The target is a protein containing an Activator of Hsp90 ATPase homologue 1/2-like C-terminal domain. Its site combines a helix bearing valines, a glutamate and a glutamine with a nearby cluster of aromatic residues and several flanking loops. The binder is a helical miniprotein of 92 residues.

Target sequence: MDNYSNTLEVKATSDKIYGALTRTIPLWWSEMFEGSSAHKDDVFTIRFGDNIHKTMRVKEVIPGSRISWYVEDSLIAIPTLKNQKEWIGTTIVWEMEQNESSGLLRLTHVGLQPSIECYEVCSVGWEQFISSLKLFLETGKGNPYLKNGI

Starting binder sequence: SRIKRMIRKSKRHIIELIAVHKYSVKAIVVMYLLVWIEKGKIDPRKNKKHLRKAKRLMKEYKRELKEKGVLSKESKRKVDEVIAVIEKLLRM

In silico complex, binder last:
């Protein structure tokens, strides 16, 4: 039972990592962002064009240390997918700690497992946006999905 | 099988293209189709409509990269190889 996970070092403080997850999601994930992500029970939605959206509720907030998002709604409207709503009821968990001059960041997506239809493609998406997050944290410029994305 | 190997190579090309350029819903749609064919969840001989759409999306993706001035020789080769695999699947 292996949830998707990714652990990376970033040349940034844990406070800066926390800021990227609570204040600047549009700069590394998707410019099509609505809502807020700063406090427990905040709700935000990200979109990738008209056919993909994900709505998260912030569940746990421990500044500089841990954030979790419960996925309340999701649509991946791709004709070949039989279940287009597989993220609903999953939880995205971020853990961060300071390791000398670098931050250590762990992502665990509880419920994103090899047995669900989207696992391989959703994992590729996470790899892309984790790289975008690292780039944003280290250079100030990420690689998010653009509002008029192609 | 030979078909599965061609599909796996095309999936790798799409992953590499996304890593170099930006996340593309067009490339993701094509990747979903290839994963489903590889896993035997859809039969390409019975789903020509999806394959024609995938071919169109890859051509549009190629055009977009060219218009942005980022279609390197290597990226062009990867896109063209994915298109060629889709065309082979269409001829099955």
């Amino acid at each position: 039972m292996d949830n998707y996970s990714n652990t990376l070092e970033v040349k940034a403080t844990s406070d800066k990592i926390y800021g990227a997850l609570t204040r600047t999601i549009p700069l590394w994930w998707s410019e099509m962002f609505e809502g807020s992500s700063a406090h427990k029970d905040d709700v935000f939605t990200i979109r990738f064009g008209d056919n993909i959206h994900k709505t998260m509720r912030v569940k746990e907030v421990i500044p500089g240390s841990r954030i979790s998002w419960y996925v309340e709604d999701s649509l991946i409207a791709i004709p070949t997918l039989k279940n287009q709503k597989e993220w609903i009821g999953t939880t995205i968990v971020w853990e961060m700690e300071q390791n000398e001059s670098s931050g250590l960041l762990r992502l665990t997506h509880v419920g994103l497992q090899p047995s669900i239809e989207c696992y391989e493609v959703c994992s590729v998406g996470w790899e892309q946006f984790i790289s975008s997050l690292k780039l944003f944290l280290e250079t100030g410029k990420g690689n998010p999905y653009l509002k008029n994305g192609i | 099988s030979r078909i599965k190997r061609m599909i796996r190579k095309s999936k790798r090309h799409i992953i590499e293209l996304i890593a170099v350029h930006k996340y593309s819903v067009k490339a993701i749609v094509v990747m979903y189709l290839l994963v489903w064919i590889e896993k035997g969840k859809i039969d390409p001989r019975k789903n020509k409509k999806h394959l024609r759409k995938a071919k169109r999306l890859m051509k549009e993706y190629k055009r977009e990269l060219k218009e942005k001035g980022v279609l390197s020789k290597e990226s062009k080769r990867k896109v063209d190889e994915v298109i060629a695999v889709i065309e082979k699947l269409l001829r099955m």

All structures and binding outcomes described here are computational predictions, not measurements. Each trial alters the template, meaning the best design so far, and is compared with it. Target residues are always identified as such, and all others belong to the binder.

Trial 1 combines tryptophan in place of Val25, leucine in place of Tyr32 and tryptophan in place of Glu64, and is predicted to be very damaging. In the template's second helix, Val25 rests against target Phe48 and Tyr145, while Tyr32 lies among target Ile76, Ile78, Leu81, Cys118 and Val121. Glu64, in the third helix, meets target Ile150. The variant cannot be placed reliably on the target. Crowding at position 25 or loss of the ring at 32 could be responsible, but the changes cannot be separated.

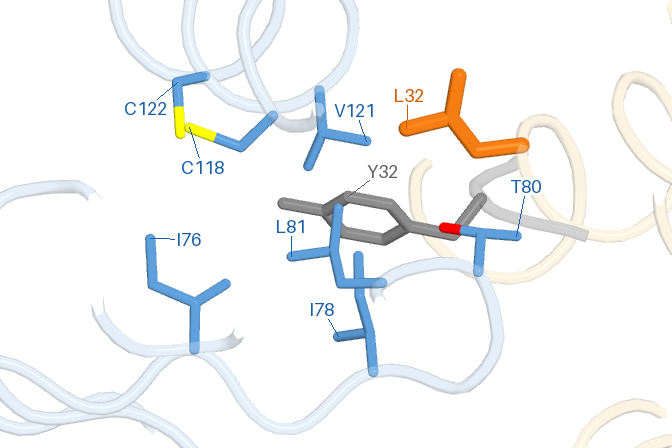
Leucine in place of Tyr32 near target Ile76, Ile78, Leu81 and Val121, with the old side chain gray, the new one orange and target residues blue. The close-ups each come from a single predicted structure, whose polar contacts are dashed; a bond that most other predictions lack is treated as absent in the text.

In trial 2, with threonine in place of Ile18, glycine in place of Tyr23 and glutamine in place of His50, predicted affinity falls steeply. Ile18 of the first helix originally touches target Gln128, and His50 of the third touches target Thr80. Tyr23, in the loop after the first helix, nestles against target Phe48, Gln128, Phe129 and Tyr145. No dependable binding arrangement emerges. Glycine cannot supply that aromatic packing, although the other changes may also contribute.

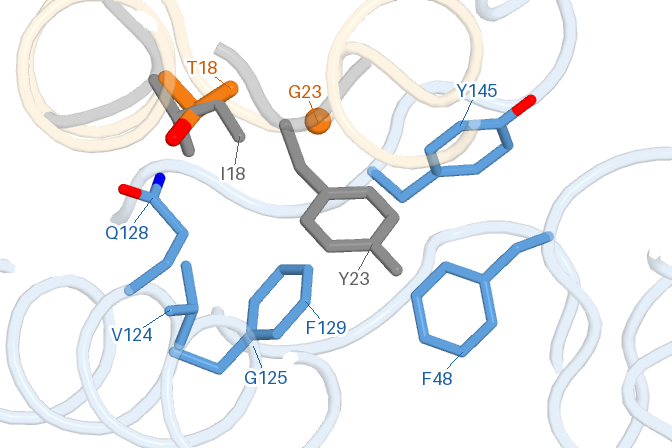
Glycine in place of Tyr23 and threonine in place of Ile18, overlaid on the template's pose near target Phe48, Gln128, Phe129 and Tyr145.

Trial 3 puts glutamate in place of Trp36, and computed binding goes up sharply. The tryptophan, in the second helix, lies against target Thr80, Leu81 and Glu117. Glutamate gives up this packing and sits near the like charge of target Glu117, so the contacts do not explain the gain. Possibly the bulky ring fits poorly between these target loops. This variant becomes the template.

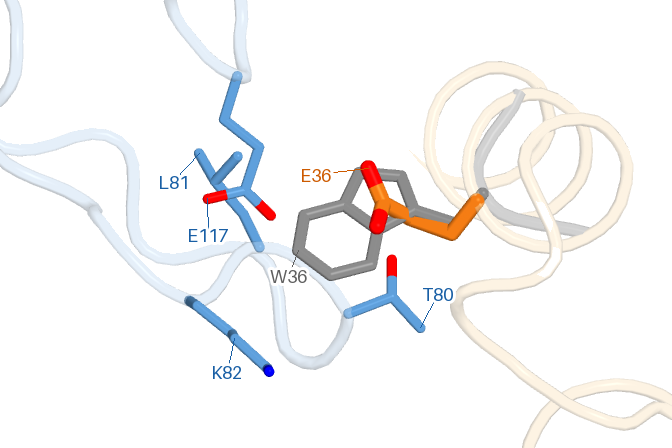
Glutamate in place of Trp36, with target Thr80, Leu81, Lys82 and Glu117.

Isoleucine in place of Lys39, in trial 4, is computed to be highly unfavorable. This second-helix lysine has no persistent target partner in the template, yet the variant's placement becomes uncertain. Direct contacts offer no explanation, though a positive charge may be useful near the site's glutamates.

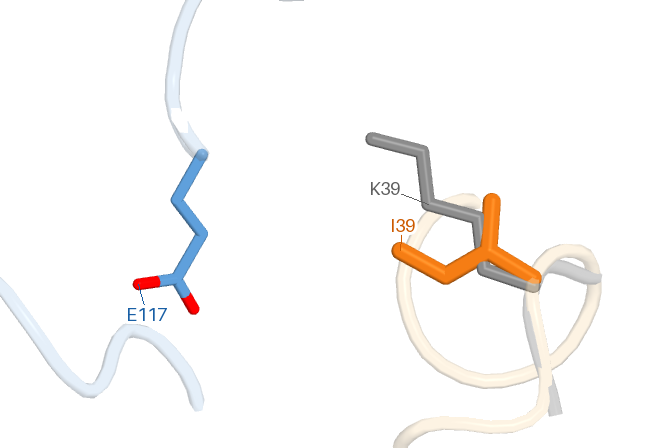
Isoleucine in place of Lys39, overlaid on the template's pose near target Glu117.

Trial 5, leucine in place of Ile28, is predicted to destabilize the complex greatly. Both isomers contact target Val121 from the second helix, but elsewhere Glu64 loses touch with target Ile150. Moving the side chain's branch point may alter how the binder sits.

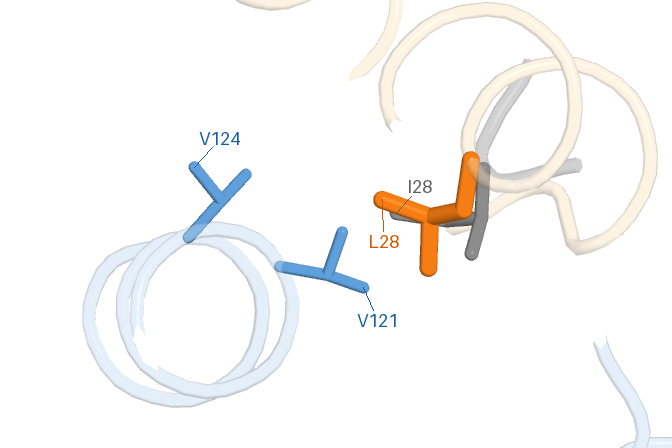
Leucine in place of Ile28, with target Val121 and Val124.

With histidine in place of Lys11 in trial 6, computed binding goes down sharply. The lysine reaches from the first helix to form a salt bridge with target Glu120, whereas the variant has no well-defined position on the target. Histidine, shorter and mostly uncharged, probably cannot maintain that pairing.

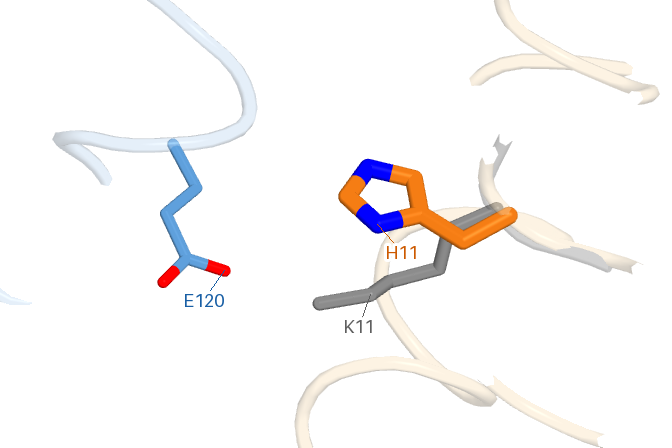
Histidine in place of Lys11, beside target Glu120.

Trial 7 introduces glutamine in place of Ile42 and is computed to be unfavorable. From the loop after the second helix, isoleucine leans on target Thr80, which glutamine only grazes. A branched nonpolar side chain seems better suited to covering this threonine.

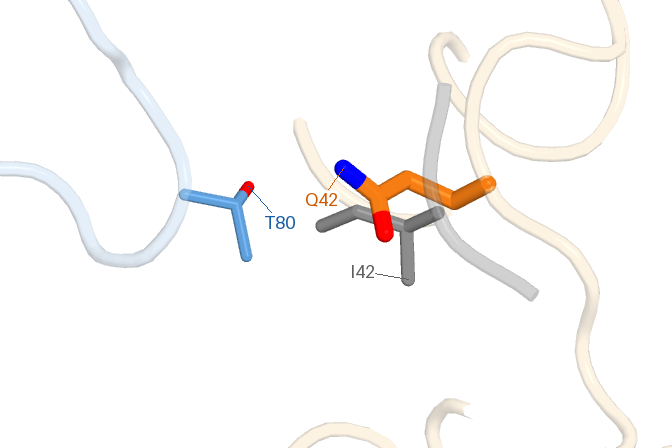
Glutamine in place of Ile42, beside target Thr80.

In trial 8, isoleucine in place of Val25 is predicted to be severely damaging. Valine fits against the rings of target Phe48 and Tyr145, and with just one more carbon the complex is no longer modelled with confidence. Space appears tight here, which would also fit the result with tryptophan in trial 1.

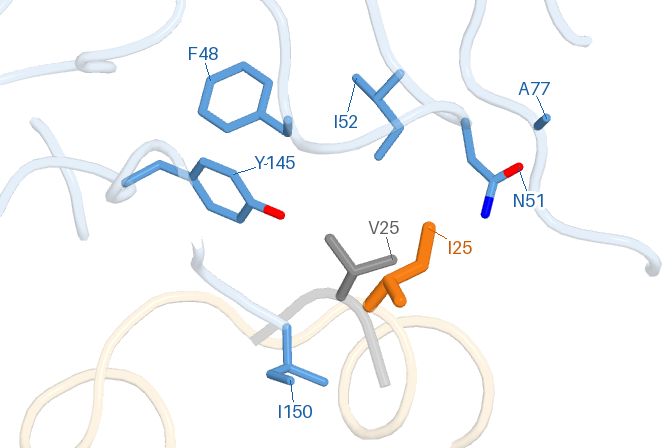
Isoleucine in place of Val25, with target Phe48, Ile52, Tyr145 and Ile150.

Trial 9 brings together tyrosine in place of Ile15, proline in place of Ala19 and arginine in place of Tyr23, and predicted affinity falls a long way. In the template, Ile15 covers target Val124, Ala19 brushes target Gln128, and Tyr23 engages target Phe48, Phe129 and Tyr145. The variant yields no trustworthy contacts. Added bulk, a proline within the first helix and a charge at the aromatic cluster are all plausible causes.

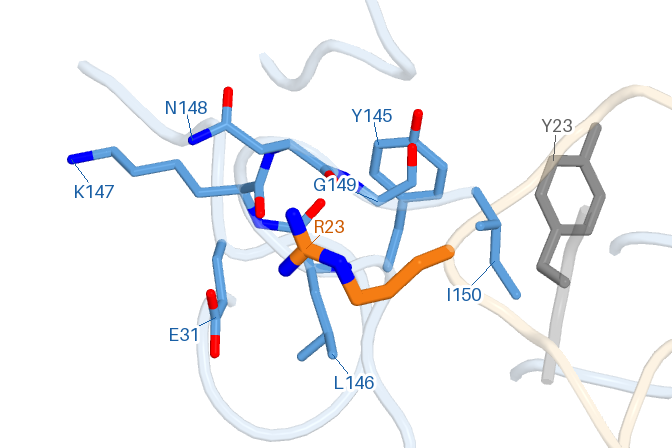
Arginine in place of Tyr23, overlaid on the template's pose, with target Glu31 and target residues Tyr145 to Ile150.

Threonine in place of Leu33, in trial 10, is predicted to destabilize the complex strongly. The leucine extends from the second helix to target Thr80, and without it the binder's position is unresolved. Threonine is shorter, more polar and less suited to a helix, any of which could matter.

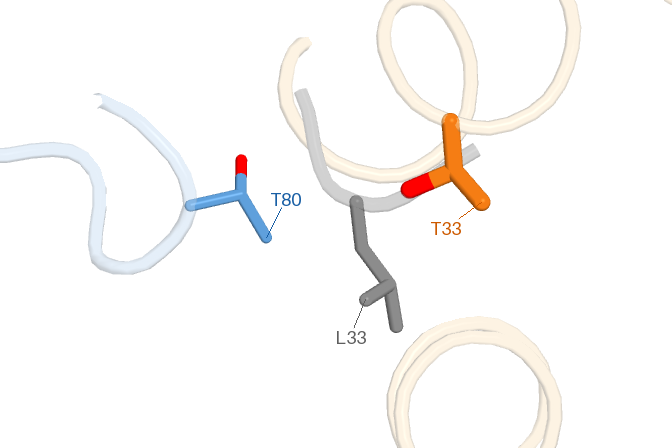
Threonine in place of Leu33, beside target Thr80.

Trial 11, valine in place of Lys53, is computed to be very unfavorable. The third-helix lysine only skims target Pro79, and valine makes no lasting target contact. So small a difference does not account for the outcome, though valine's weaker tendency to form helices may contribute.

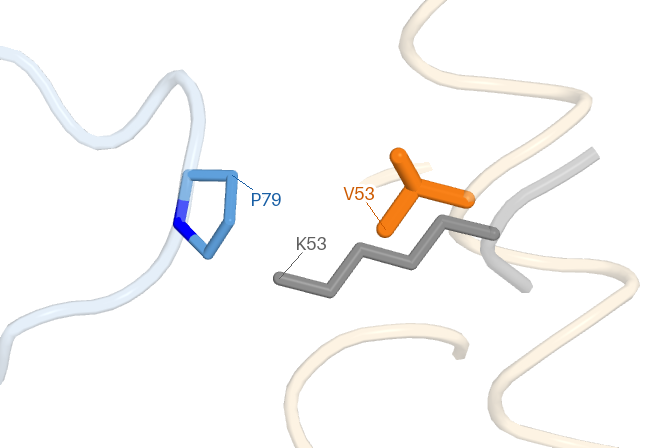
Valine in place of Lys53, near target Pro79.

Trial 12, isoleucine in place of Val35, is predicted to be highly advantageous. Both side chains lie against target Glu120 from the second helix, so no new partner explains the gain. The extra carbon may cover the nonpolar stem of that glutamate more fully. The change joins Glu36 in the template.

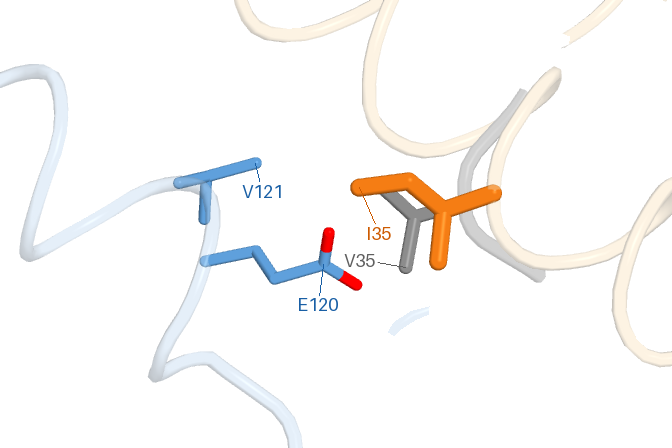
Isoleucine in place of Val35, with target Glu120 and Val121.

Trial 13 has leucine in place of Tyr23, methionine in place of Val29 and tyrosine in place of Lys68, and computed binding goes down steeply. Beforehand, Tyr23 contacts target Phe48, Gly125, Phe129 and Tyr145, Val29 in the second helix meets target Ile78 and Pro79, and Lys68 in the third meets target Ile150. Afterwards, no reliable arrangement is found. Every replacement of Tyr23 has fared similarly, suggesting that its ring matters, but each comes with other changes.

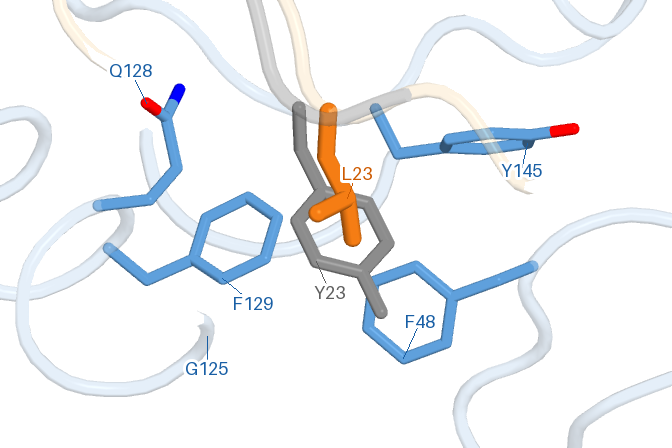
Leucine in place of Tyr23, with target Phe48, Gly125, Phe129 and Tyr145.

With tyrosine in place of His50 in trial 14, predicted affinity falls sharply. Tyrosine keeps histidine's contact with target Thr80 and adds target Pro79, but Val25 parts from target Tyr145. The larger ring may shift the binder, gaining a local contact at the expense of packing at the aromatic cluster.

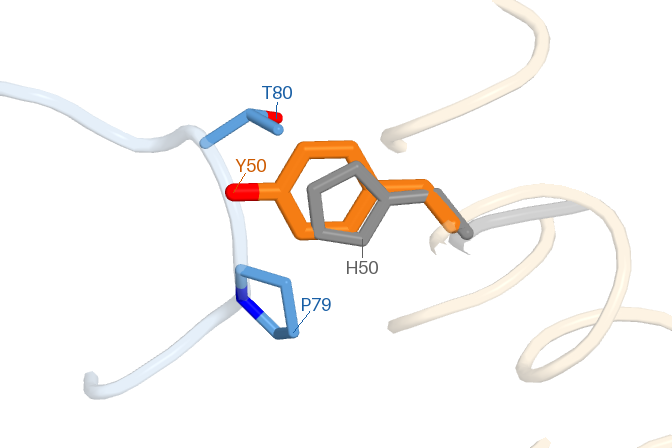
Tyrosine in place of His50, with target Pro79 and Thr80.

In trial 15, phenylalanine in place of Leu33 is predicted to be very damaging. Leucine makes only glancing contact with target Thr80 in this template, yet the variant cannot be positioned with confidence. Together with the threonine result, this suggests that leucine's particular size and shape suit the position.

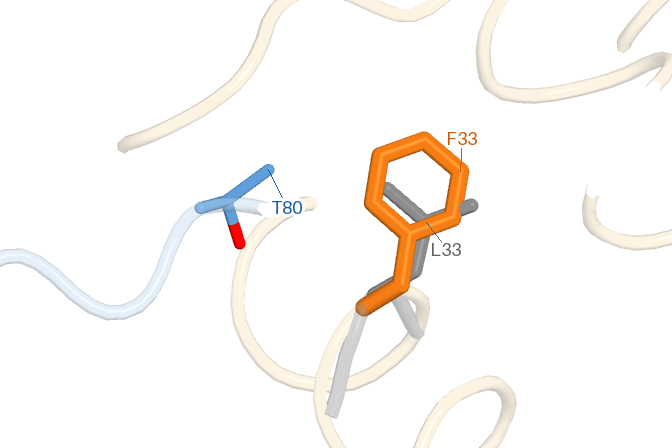
Phenylalanine in place of Leu33, overlaid on the template's pose near target Thr80.

Phenylalanine in place of His21, in trial 16, is computed to be strongly unfavorable. At the end of the first helix, histidine lightly touches target Gln128 and Asn143. The variant gains a backbone hydrogen bond to target Asn143 but loses a salt bridge that Lys39 makes with target Glu120 in the current template. These contacts alone do not clearly explain so large an effect.

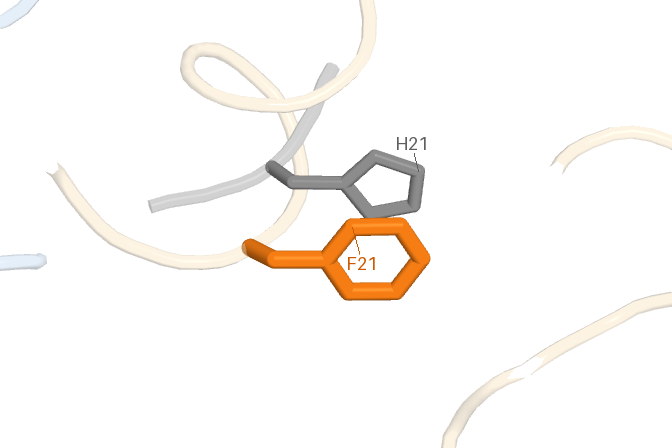
Phenylalanine in place of His21, with no target residue close enough to be drawn.

Trial 17 combines glycine in place of Lys22, histidine in place of Tyr32 and lysine in place of Glu36, and is predicted to stabilize the complex. In the first loop, Lys22 hydrogen-bonds to target Asn143 and rests on target Leu146, whereas glycine merely brushes target Gln128 and Asn143. His32 retains the tyrosine's packing against target Ile78, Thr80, Leu81 and Val121, while its hydrogen bond goes to target Thr80 instead of target Glu117. Lys36 forms a salt bridge with target Glu117, replacing a pairing of like charges.

Elsewhere, Ser24 and Val25 gain hydrogen bonds to the backbone of target Ile150, and Leu33 settles onto target Thr80. Met31 loses contact with target Val121, and Lys39 loses its bridge to target Glu120. The new charge pair is a plausible source of the gain, but no variant isolates it. All three changes are kept.

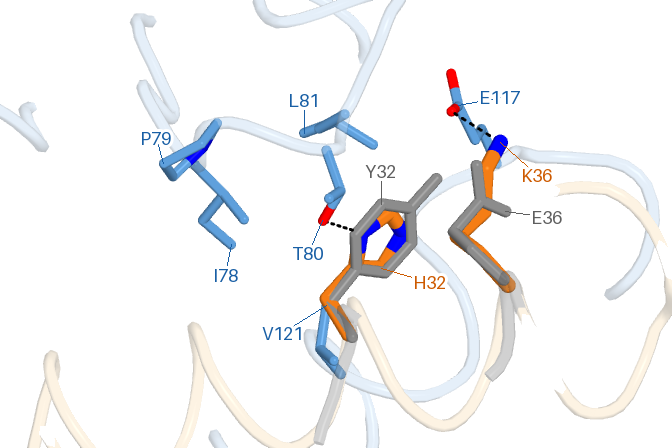
Histidine in place of Tyr32 and lysine in place of Glu36, with target Ile78, Thr80, Leu81, Glu117 and Val121.

The best design overall is that of trial 17, which differs from the start by Gly22, His32, Ile35 and Lys36. Its interface is modelled with confidence, and its computed binding is far better than that of the starting design.

Final binder sequence: SRIKRMIRKSKRHIIELIAVHGYSVKAIVVMHLLIKIEKGKIDPRKNKKHLRKAKRLMKEYKRELKEKGVLSKESKRKVDEVIAVIEKLLRM

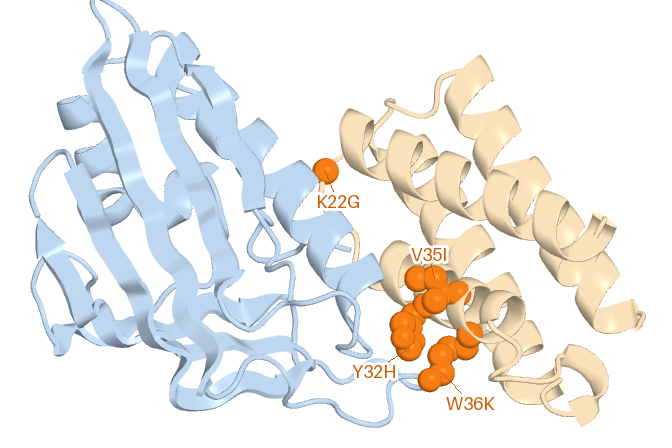
The whole final complex, with the target pale blue, the binder pale orange and side chains that differ from the start as orange spheres.

Against this target, the predictions favor closely fitted nonpolar packing bordered by positive charges. The target's Phe48, Phe129 and Tyr145 cluster is best met by tyrosine at binder position 23 and a compact valine at 25, with positions 24 to 26 hydrogen-bonding to the backbone of target Ile150. Ile15, Ile18, Ile28, Met31 and Ile35 cover the target helix from Glu120 to Gln128, with isoleucine preferred over leucine at 28 and over valine at 35. The target loop from Ile78 to Leu81 is met by a hydrogen-bonding ring at 32, aliphatic side chains at 29, 33 and 42, and histidine at 50. Lysines at 11 and 36 pair with target Glu120 and Glu117, respectively.

The predictions disfavor tryptophan at 36, added bulk at 25, 33 or 50, polar replacements at 33 or 42, and loss of the lysine at 11. They also favor keeping His21, Lys39 and Lys53, where hydrophobic replacements are computed to be very unfavorable even though these residues have slight or variable contact with the target.